Researcher: A methionine on one helix of our target, an anti-sigma factor antagonist from Bacillota, sits among aromatic side chains of the starting nanobody.

The target sequence is: MKHQFKDGTLYFYFYGELDNLTVCNLKQICIDLIDQYQPKTVKLDFEEVSFVDSTGIGFVLARYKQLQKYHGELIICNLSKVNHRIFEMSGIFQLMKEERNGVKL

The starting nanobody is: EVQLVESGGGLVQAGGSLRLSCAASGSISSDSVMGWYRQAPGKQRVVVASITSGGITIYSNSVKGRFTISRDNAKNTVYLQMNSLKPEDTAVYYCWLLQSDGRSYWGQGTQVTVSS

Predicted starting complex, target first:
Amino acid sequence: MKHQFKDGTLYFYFYGELDNLTVCNLKQICIDLIDQYQPKTVKLDFEEVSFVDSTGIGFVLARYKQLQKYHGELIICNLSKVNHRIFEMSGIFQLMKEERNGVKL
Amino acid sequence: EVQLVESGGGLVQAGGSLRLSCAASGSISSDSVMGWYRQAPGKQRVVVASITSGGITIYSNSVKGRFTISRDNAKNTVYLQMNSLKPEDTAVYYCWLLQSDGRSYWGQGTQVTVSS
């Protein structure tokens, strides 16, 4: 996982799988960075993510709830077709927006 | 391997309430996501509400403030408390579950009919 803070936006770039093992390792770092920067916008980039499961969905929802404390916005970026279906079925897009290559969908 | 059984549907007058239950059996992961979809006659199946094992909830705009989703992790059961029901809430309600292996499961559905 890599991150960048620029112009009020905190970017997270995930790689590989977003599952029980990977979420366990990166969860606290993401929590701390959001609390530190208190960003107006967080963008979660999934371009290099091959797999997301219910643990990954739970992680994203938890970050959304964290951002509600700061009135921040969470944006999901660059989902594969397969991962997009998982996000869509969970209902997550009732709460947050998605983008592809910087273009809102 | 996973089976979902819905209950609690029925006929109710507008303004009334119903509580749906869905029990999941089989090997259920501790970090599963559970929820409810509905399908009105002639329409596509759409999300109503979802809930994580940690209690984080999602609601569609059409039900927010009227419906409450909850779950009992020990029983692997999800509930939908439906208040202030409207005729447009008439649909078959489906229980849904997403596992930590990425597989998802559907129940057979329970009919909810709201008369004016």

How do they meet?

Modeller: Every structure and binding effect here is computed rather than measured. Numbering runs sequentially along each chain, with no antibody scheme. Binder Y37, W96 and W106 surround that methionine, target M89. Binder I56 and I58 in CDR2 lie against target L61, while CDR1 and CDR3 hydrogen-bond to target S54.

Researcher: How is the thermodynamic favourability of binding affected by changing the binder's S to K at position 50 and S to N at position 100?

Modeller: It is predicted to fall sharply. Binder S50 in CDR2 hydrogen-bonds to the backbone of target S90, and binder S100 in CDR3 has a backbone hydrogen bond with target S54. The variant cannot be placed reliably, and this round does not separate the changes. The start remains the working design.

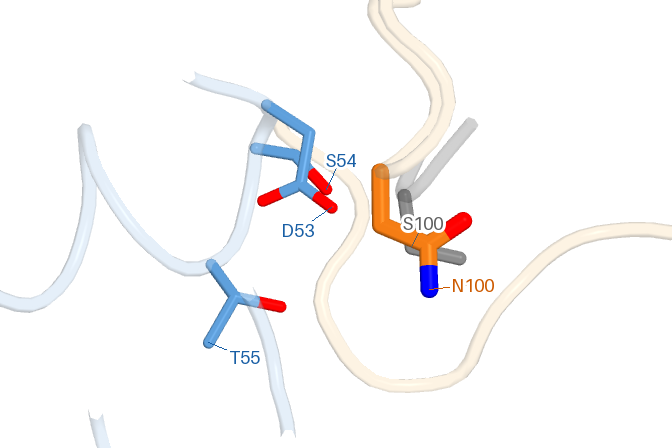
S to N at position 100 is laid onto the earlier pose, with the old side chain gray, the new one orange, and target D53, S54 and T55 blue. Dashes in these pictures mark polar contacts in a single prediction; a bond that most other predictions lack is treated as absent in the text.

Researcher: After S to Y at position 29 and D to T at position 31, does binding go down?

Modeller: Yes, predicted binding goes down, so neither CDR1 change stays. Binder S29 grazes target S54, whereas tyrosine finds no lasting partner. Threonine at 31 still touches target T55 but lacks aspartate's hydrogen bond to it. Binder Q99 also loses its backbone pairing with target S54. These losses may outweigh a new bond from binder Y37 to the backbone of target E88.

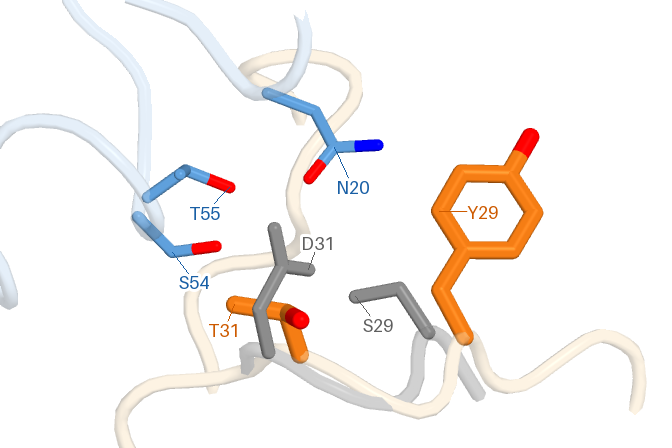
D to T at position 31 and S to Y at position 29 appear with target N20, S54 and T55.

Researcher: Which direction does binding move with D to L at position 31 and I to V at position 58?

Modeller: Steeply downward in the prediction, and both are dropped. Leucine cannot reproduce the side-chain hydrogen bond to target T55, and valine offers less surface where isoleucine meets target L61, G91, Q94 and L95. Either could matter, but there is no trustworthy pose to inspect.

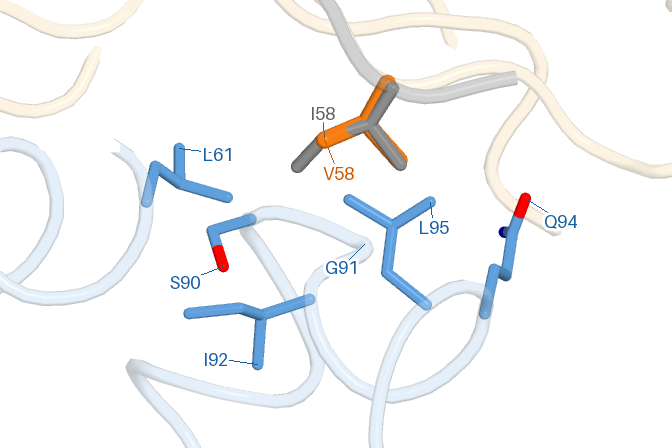
I to V at position 58 appears with target L61, G91, Q94 and L95.

Researcher: Is S to K at position 50, alone, deleterious to binding?

Modeller: Yes, it is predicted to be severely deleterious. No dependable pose emerges. Serine's bond to the backbone of target S90 probably occupies a space too tight for a long, charged lysine. Serine stays.

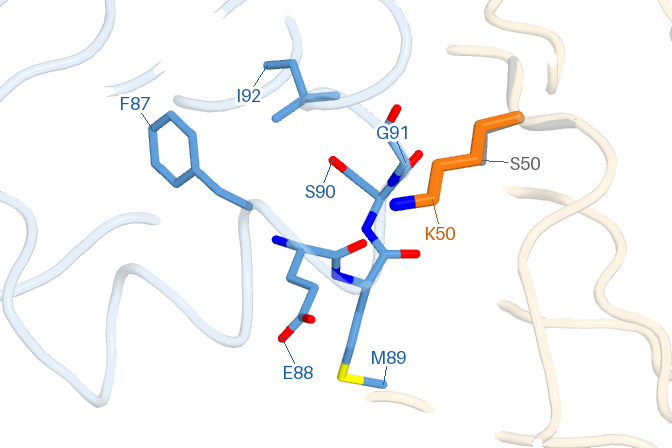
S to K at position 50 is laid onto the earlier pose beside target M89, S90 and G91.

Researcher: Would S to L at position 104 make a stronger or weaker candidate?

Modeller: Weaker, the prediction suggests, so it is set aside. This CDR3 serine only brushes target M89, while leucine rests against it. That looks chemically suitable, so the contacts do not explain the decline.

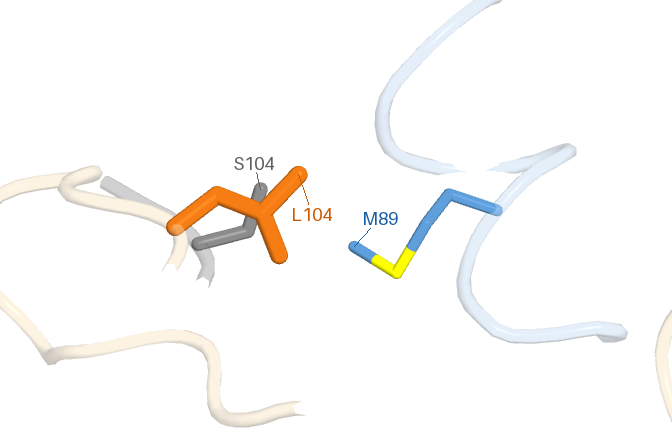
S to L at position 104 appears with target M89.

Researcher: Judge I to Y at position 58: does binding drop?

Modeller: Yes, predicted binding drops heavily, and isoleucine stays. It fits against target L61, G91, Q94 and L95, whereas the tyrosine variant has no convincing placement. A larger, rigid ring with a polar tip may not fit this patch.

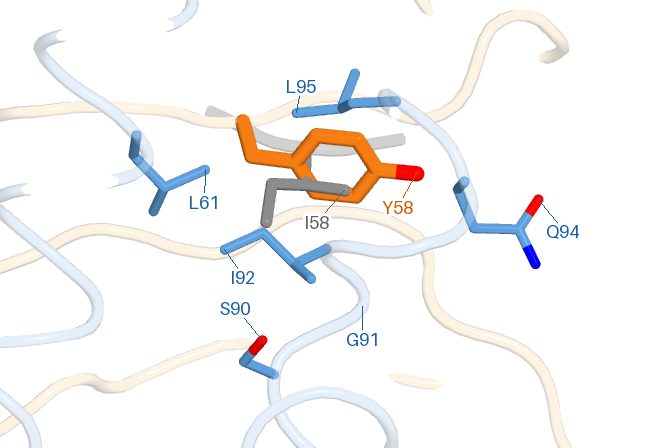
I to Y at position 58 appears with target L61, G91, Q94 and L95.

Researcher: How does I to S at position 56 affect the favourability of binding?

Modeller: Computed favourability falls a long way, so the change is discarded. Isoleucine covers target L61 and A62, and with serine the complex becomes uncertain. A small polar side chain probably cannot cover that nonpolar helix face.

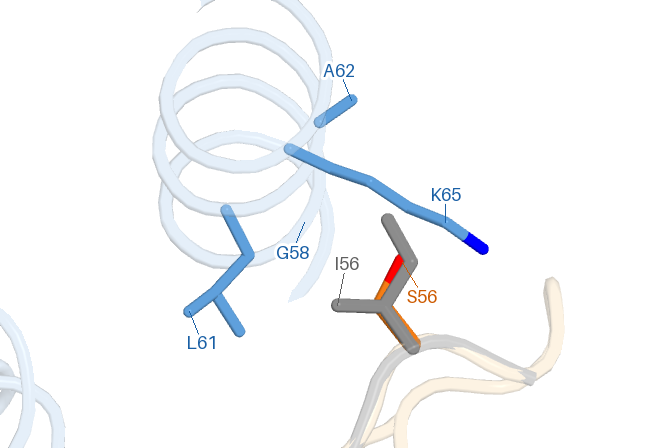
I to S at position 56 is laid onto the earlier pose beside target G58, L61, A62 and K65.

Researcher: After L to Y at position 98, does binding go down?

Modeller: No, it is predicted to go up instead, and Y98 enters the working design. The CDR3 leucine touches target S54 and I86. Tyrosine keeps both, adds target D53 and I57, and hydrogen-bonds to the backbone of target V52. Its broad ring and hydroxyl seem to suit this partly polar surface, even though binder Q99 loses its backbone pairing with target S54.

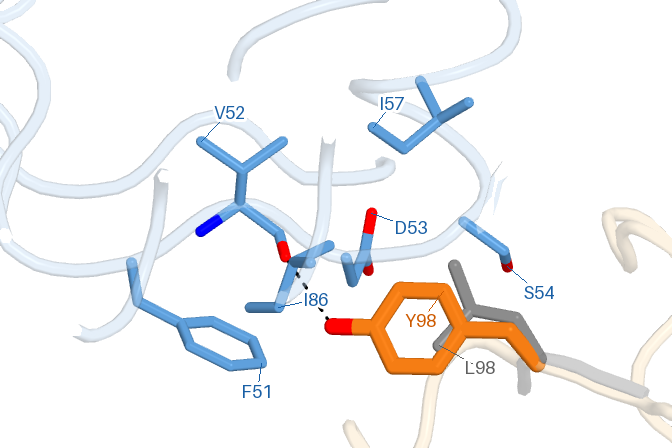
L to Y at position 98 appears with target V52, D53, S54, I57 and I86.

Researcher: Which way does binding move with W to Y at position 96 and G to L at position 102?

Modeller: Far downward, as modelled, so neither CDR3 change is kept. Tryptophan spans target M89 and S90. Tyrosine touches M89 and bonds to its backbone but leaves S90. Glycine skims target F51, while leucine meets target V82. The pose shifts, taking binder D31 from target T55 toward the like-charged D53. Either change could be responsible.

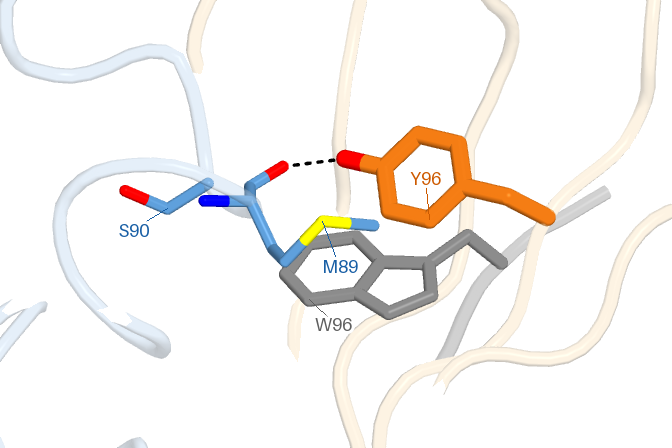
W to Y at position 96 appears with target M89 and S90.

Researcher: Is S to Y at position 32 deleterious?

Modeller: Yes, it is predicted to be, and serine stays. Both side chains at this CDR1 position hardly reach target S54, so the contacts leave the loss unexplained.

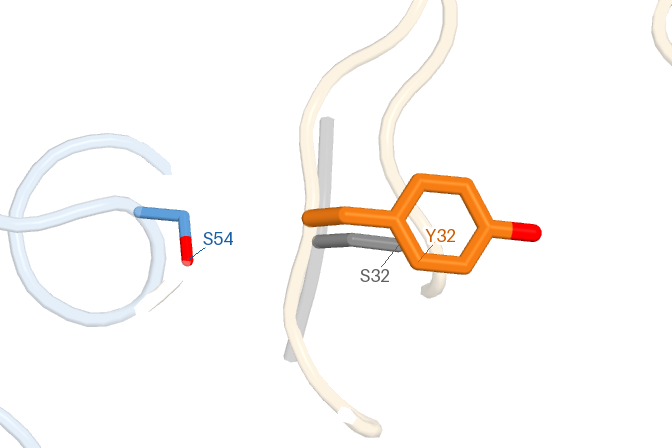
S to Y at position 32 appears with target S54.

Researcher: Would S to H at position 32 with I to V at position 58 be stronger or weaker?

Modeller: Weaker, by prediction, so neither is adopted. Histidine, like serine, only skims target S54. In the working design, binder I58 touches target L61, G91, I92, Q94 and L95. Valine, one carbon smaller, loses L61 and I92. That is a plausible cost, though histidine may contribute.

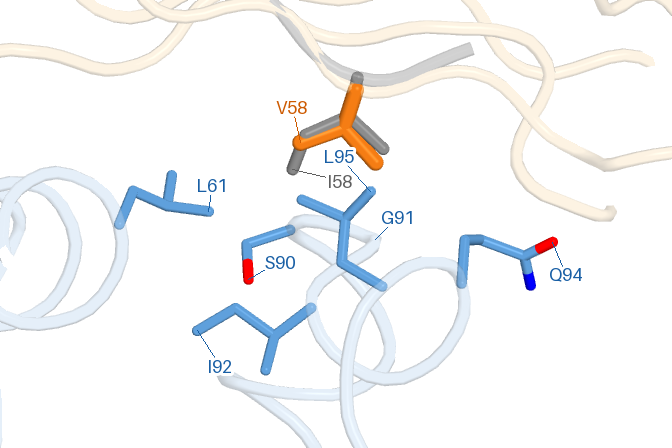
I to V at position 58 appears with target L61, G91, I92, Q94 and L95.

Researcher: Judge S to N at position 50 with S to A at position 104: does binding drop?

Modeller: Yes, modelled binding drops greatly, and both serines stay. The variant has no reliable pose. Binder S104 has little contact with target M89 to lose, so crowding by asparagine beside target S90 seems the likelier cause, though it is not isolated.

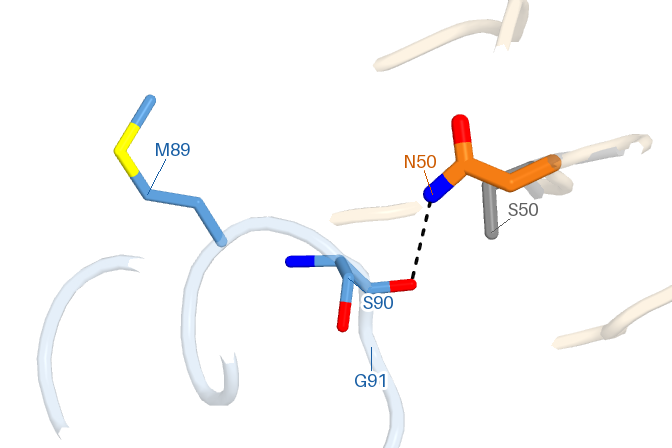
S to N at position 50 appears with target M89, S90 and G91.

Researcher: What does V to T at position 33 do to the favourability of binding?

Modeller: It is computed to go down, so valine stays. This CDR1 residue lies against target S54 and I57, which threonine scarcely touches. Their shapes are similar, suggesting that the spot prefers a methyl group to a hydroxyl.

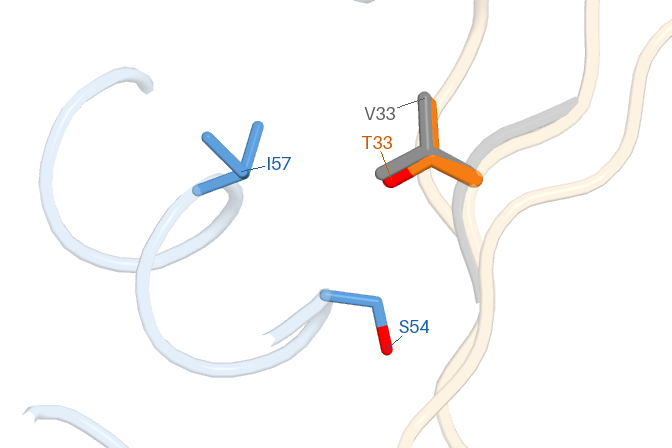
V to T at position 33 appears with target S54 and I57.

Researcher: After Y to P at position 59 and Q to S at position 99, does binding go down?

Modeller: No, predicted binding rises, and both join the working design. In CDR3, glutamine by now only brushes target D53 and S54, and serine restores the backbone pairing with S54. Position 59 in CDR2 grazes target Q94 either way. In the binder framework, N61 gains a hydrogen bond to target Q94, while V47 leaves target G91 and Q94. The new bonds may explain the gain, but neither change can be credited alone.

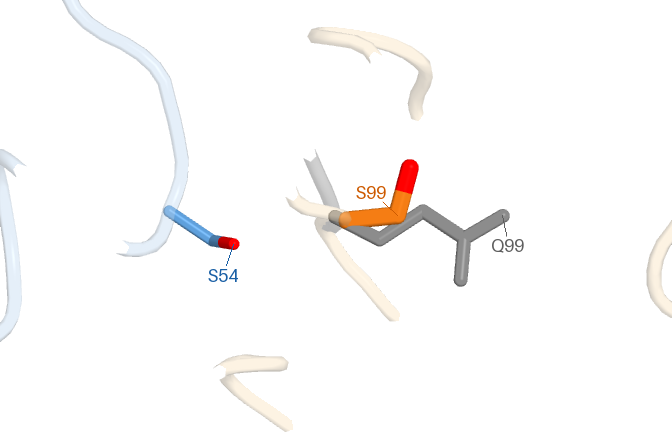
Q to S at position 99 appears with target S54.

Researcher: Which direction does binding take with T to I at position 52?

Modeller: Downward in the prediction, so threonine stays. This CDR2 residue touches target L61, and isoleucine adds target I57. However, binder D31 loses its hydrogen bond and packing with target T55, which may cost more than the added nonpolar contact repays.

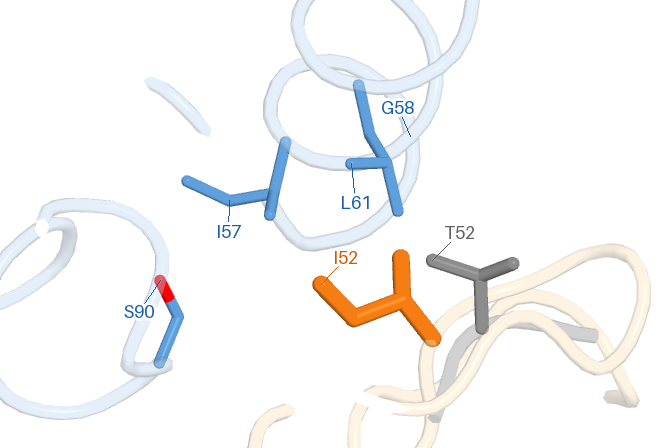
T to I at position 52 appears with target I57 and L61.

Researcher: Is S to T at position 50 with T to I at position 52 deleterious?

Modeller: No, it is predicted to be about neutral, and the working design stands. Isoleucine makes the same trade as before. Threonine at 50 keeps the backbone bond to target S90 and also nestles against it. Since isoleucine alone fares worse, threonine appears to compensate, perhaps through its extra methyl group.

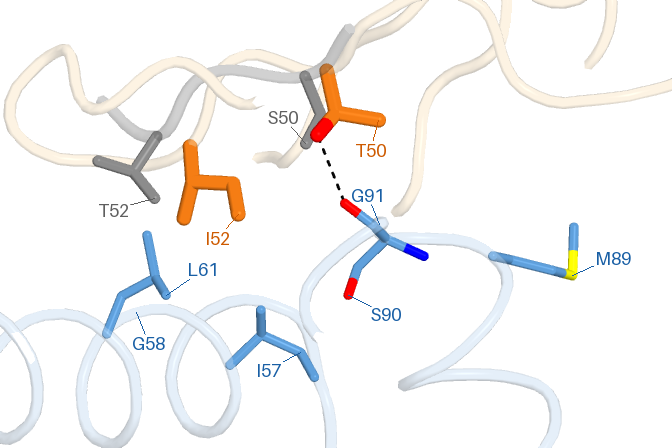
T to I at position 52 and S to T at position 50 appear with target I57, L61, M89 and S90.

Researcher: Would T to I at position 52 with S to R at position 100 be stronger or weaker?

Modeller: Weaker, as modelled, so the pair is dropped. Isoleucine here touches only target L61, as threonine does. Arginine keeps the backbone bond with target S54 and reaches target N20. Binder D31 stops packing against target T55, and binder N61 loses its bond to target Q94, which may account for the decline.

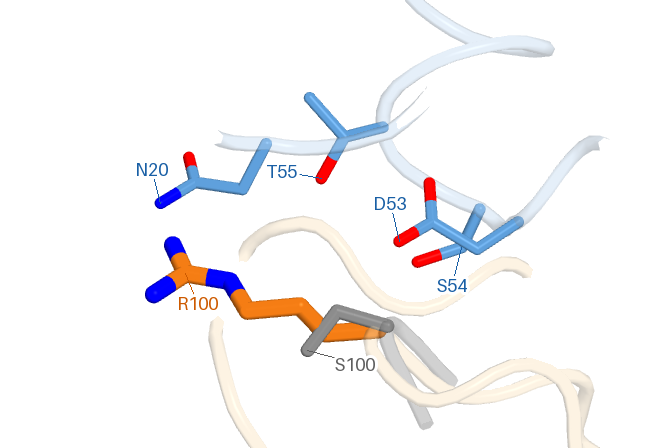
S to R at position 100 appears with target N20, D53, S54 and T55.

Researcher: Judge I to W at position 56 with S to R at position 100: does binding drop?

Modeller: No, predicted binding climbs, and both are kept. Tryptophan retains isoleucine's contacts with target L61, A62 and K65 and adds G58, where the lack of a side chain may leave room for its ring. Arginine trades the backbone bond with target S54 for salt bridges to target E17, D19 and D53, and lies against F51. Binder D31 leaves target T55 and nears the like-charged D53. Arginine makes no such bridges in the previous round, so its role seems to depend on context, and the credit is not separable.

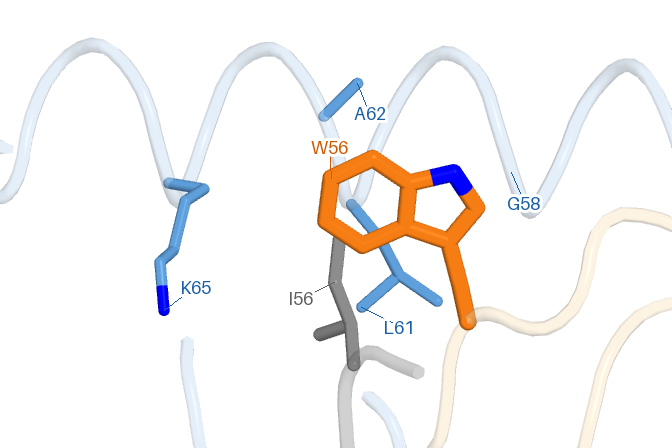
I to W at position 56 appears with target G58, L61, A62 and K65.

Researcher: Which design is best overall?

Modeller: The one carrying W56, P59, Y98, S99 and R100. It is predicted to bind far better than the start, with a confidently modelled interface.

Its sequence is: EVQLVESGGGLVQAGGSLRLSCAASGSISSDSVMGWYRQAPGKQRVVVASITSGGWTIPSNSVKGRFTISRDNAKNTVYLQMNSLKPEDTAVYYCWLYSRDGRSYWGQGTQVTVSS

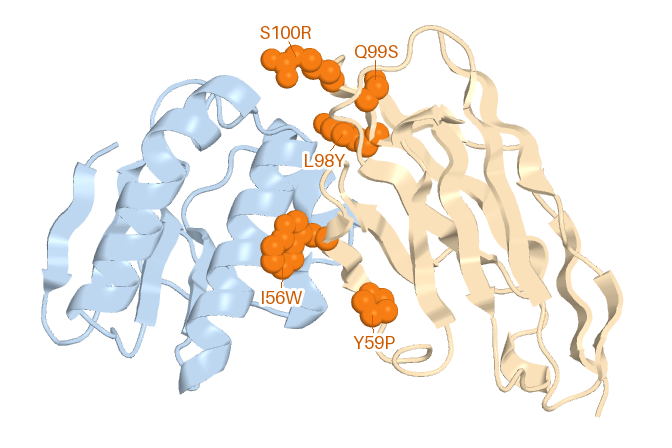
The final complex shows the target in pale blue and the binder in pale orange, with side chains that differ from the start as orange spheres.

Researcher: What does this target want from a binder?

Modeller: The predictions favour aromatic binder residues at 37, 96 and 106 around target M89, and a small hydroxyl side chain at 50 for the backbone of target S90. Around target L61, they favour a large hydrophobe at binder position 56 and isoleucine at 58. Near target S54 and I86, they favour valine at 33 and tyrosine at 98, although that tyrosine retains only its I86 contact in the final model. Arginine at 100, alongside tryptophan at 56, complements the target's acidic E17, D19 and D53. Binder P59 and S99 are supported only as a pair.

The predictions argue against lysine at binder position 50, serine at 56, tyrosine at 32 or 58, and threonine at 33. They also disfavour leucine at 104 and isoleucine alone at 52, even though both add nonpolar contact.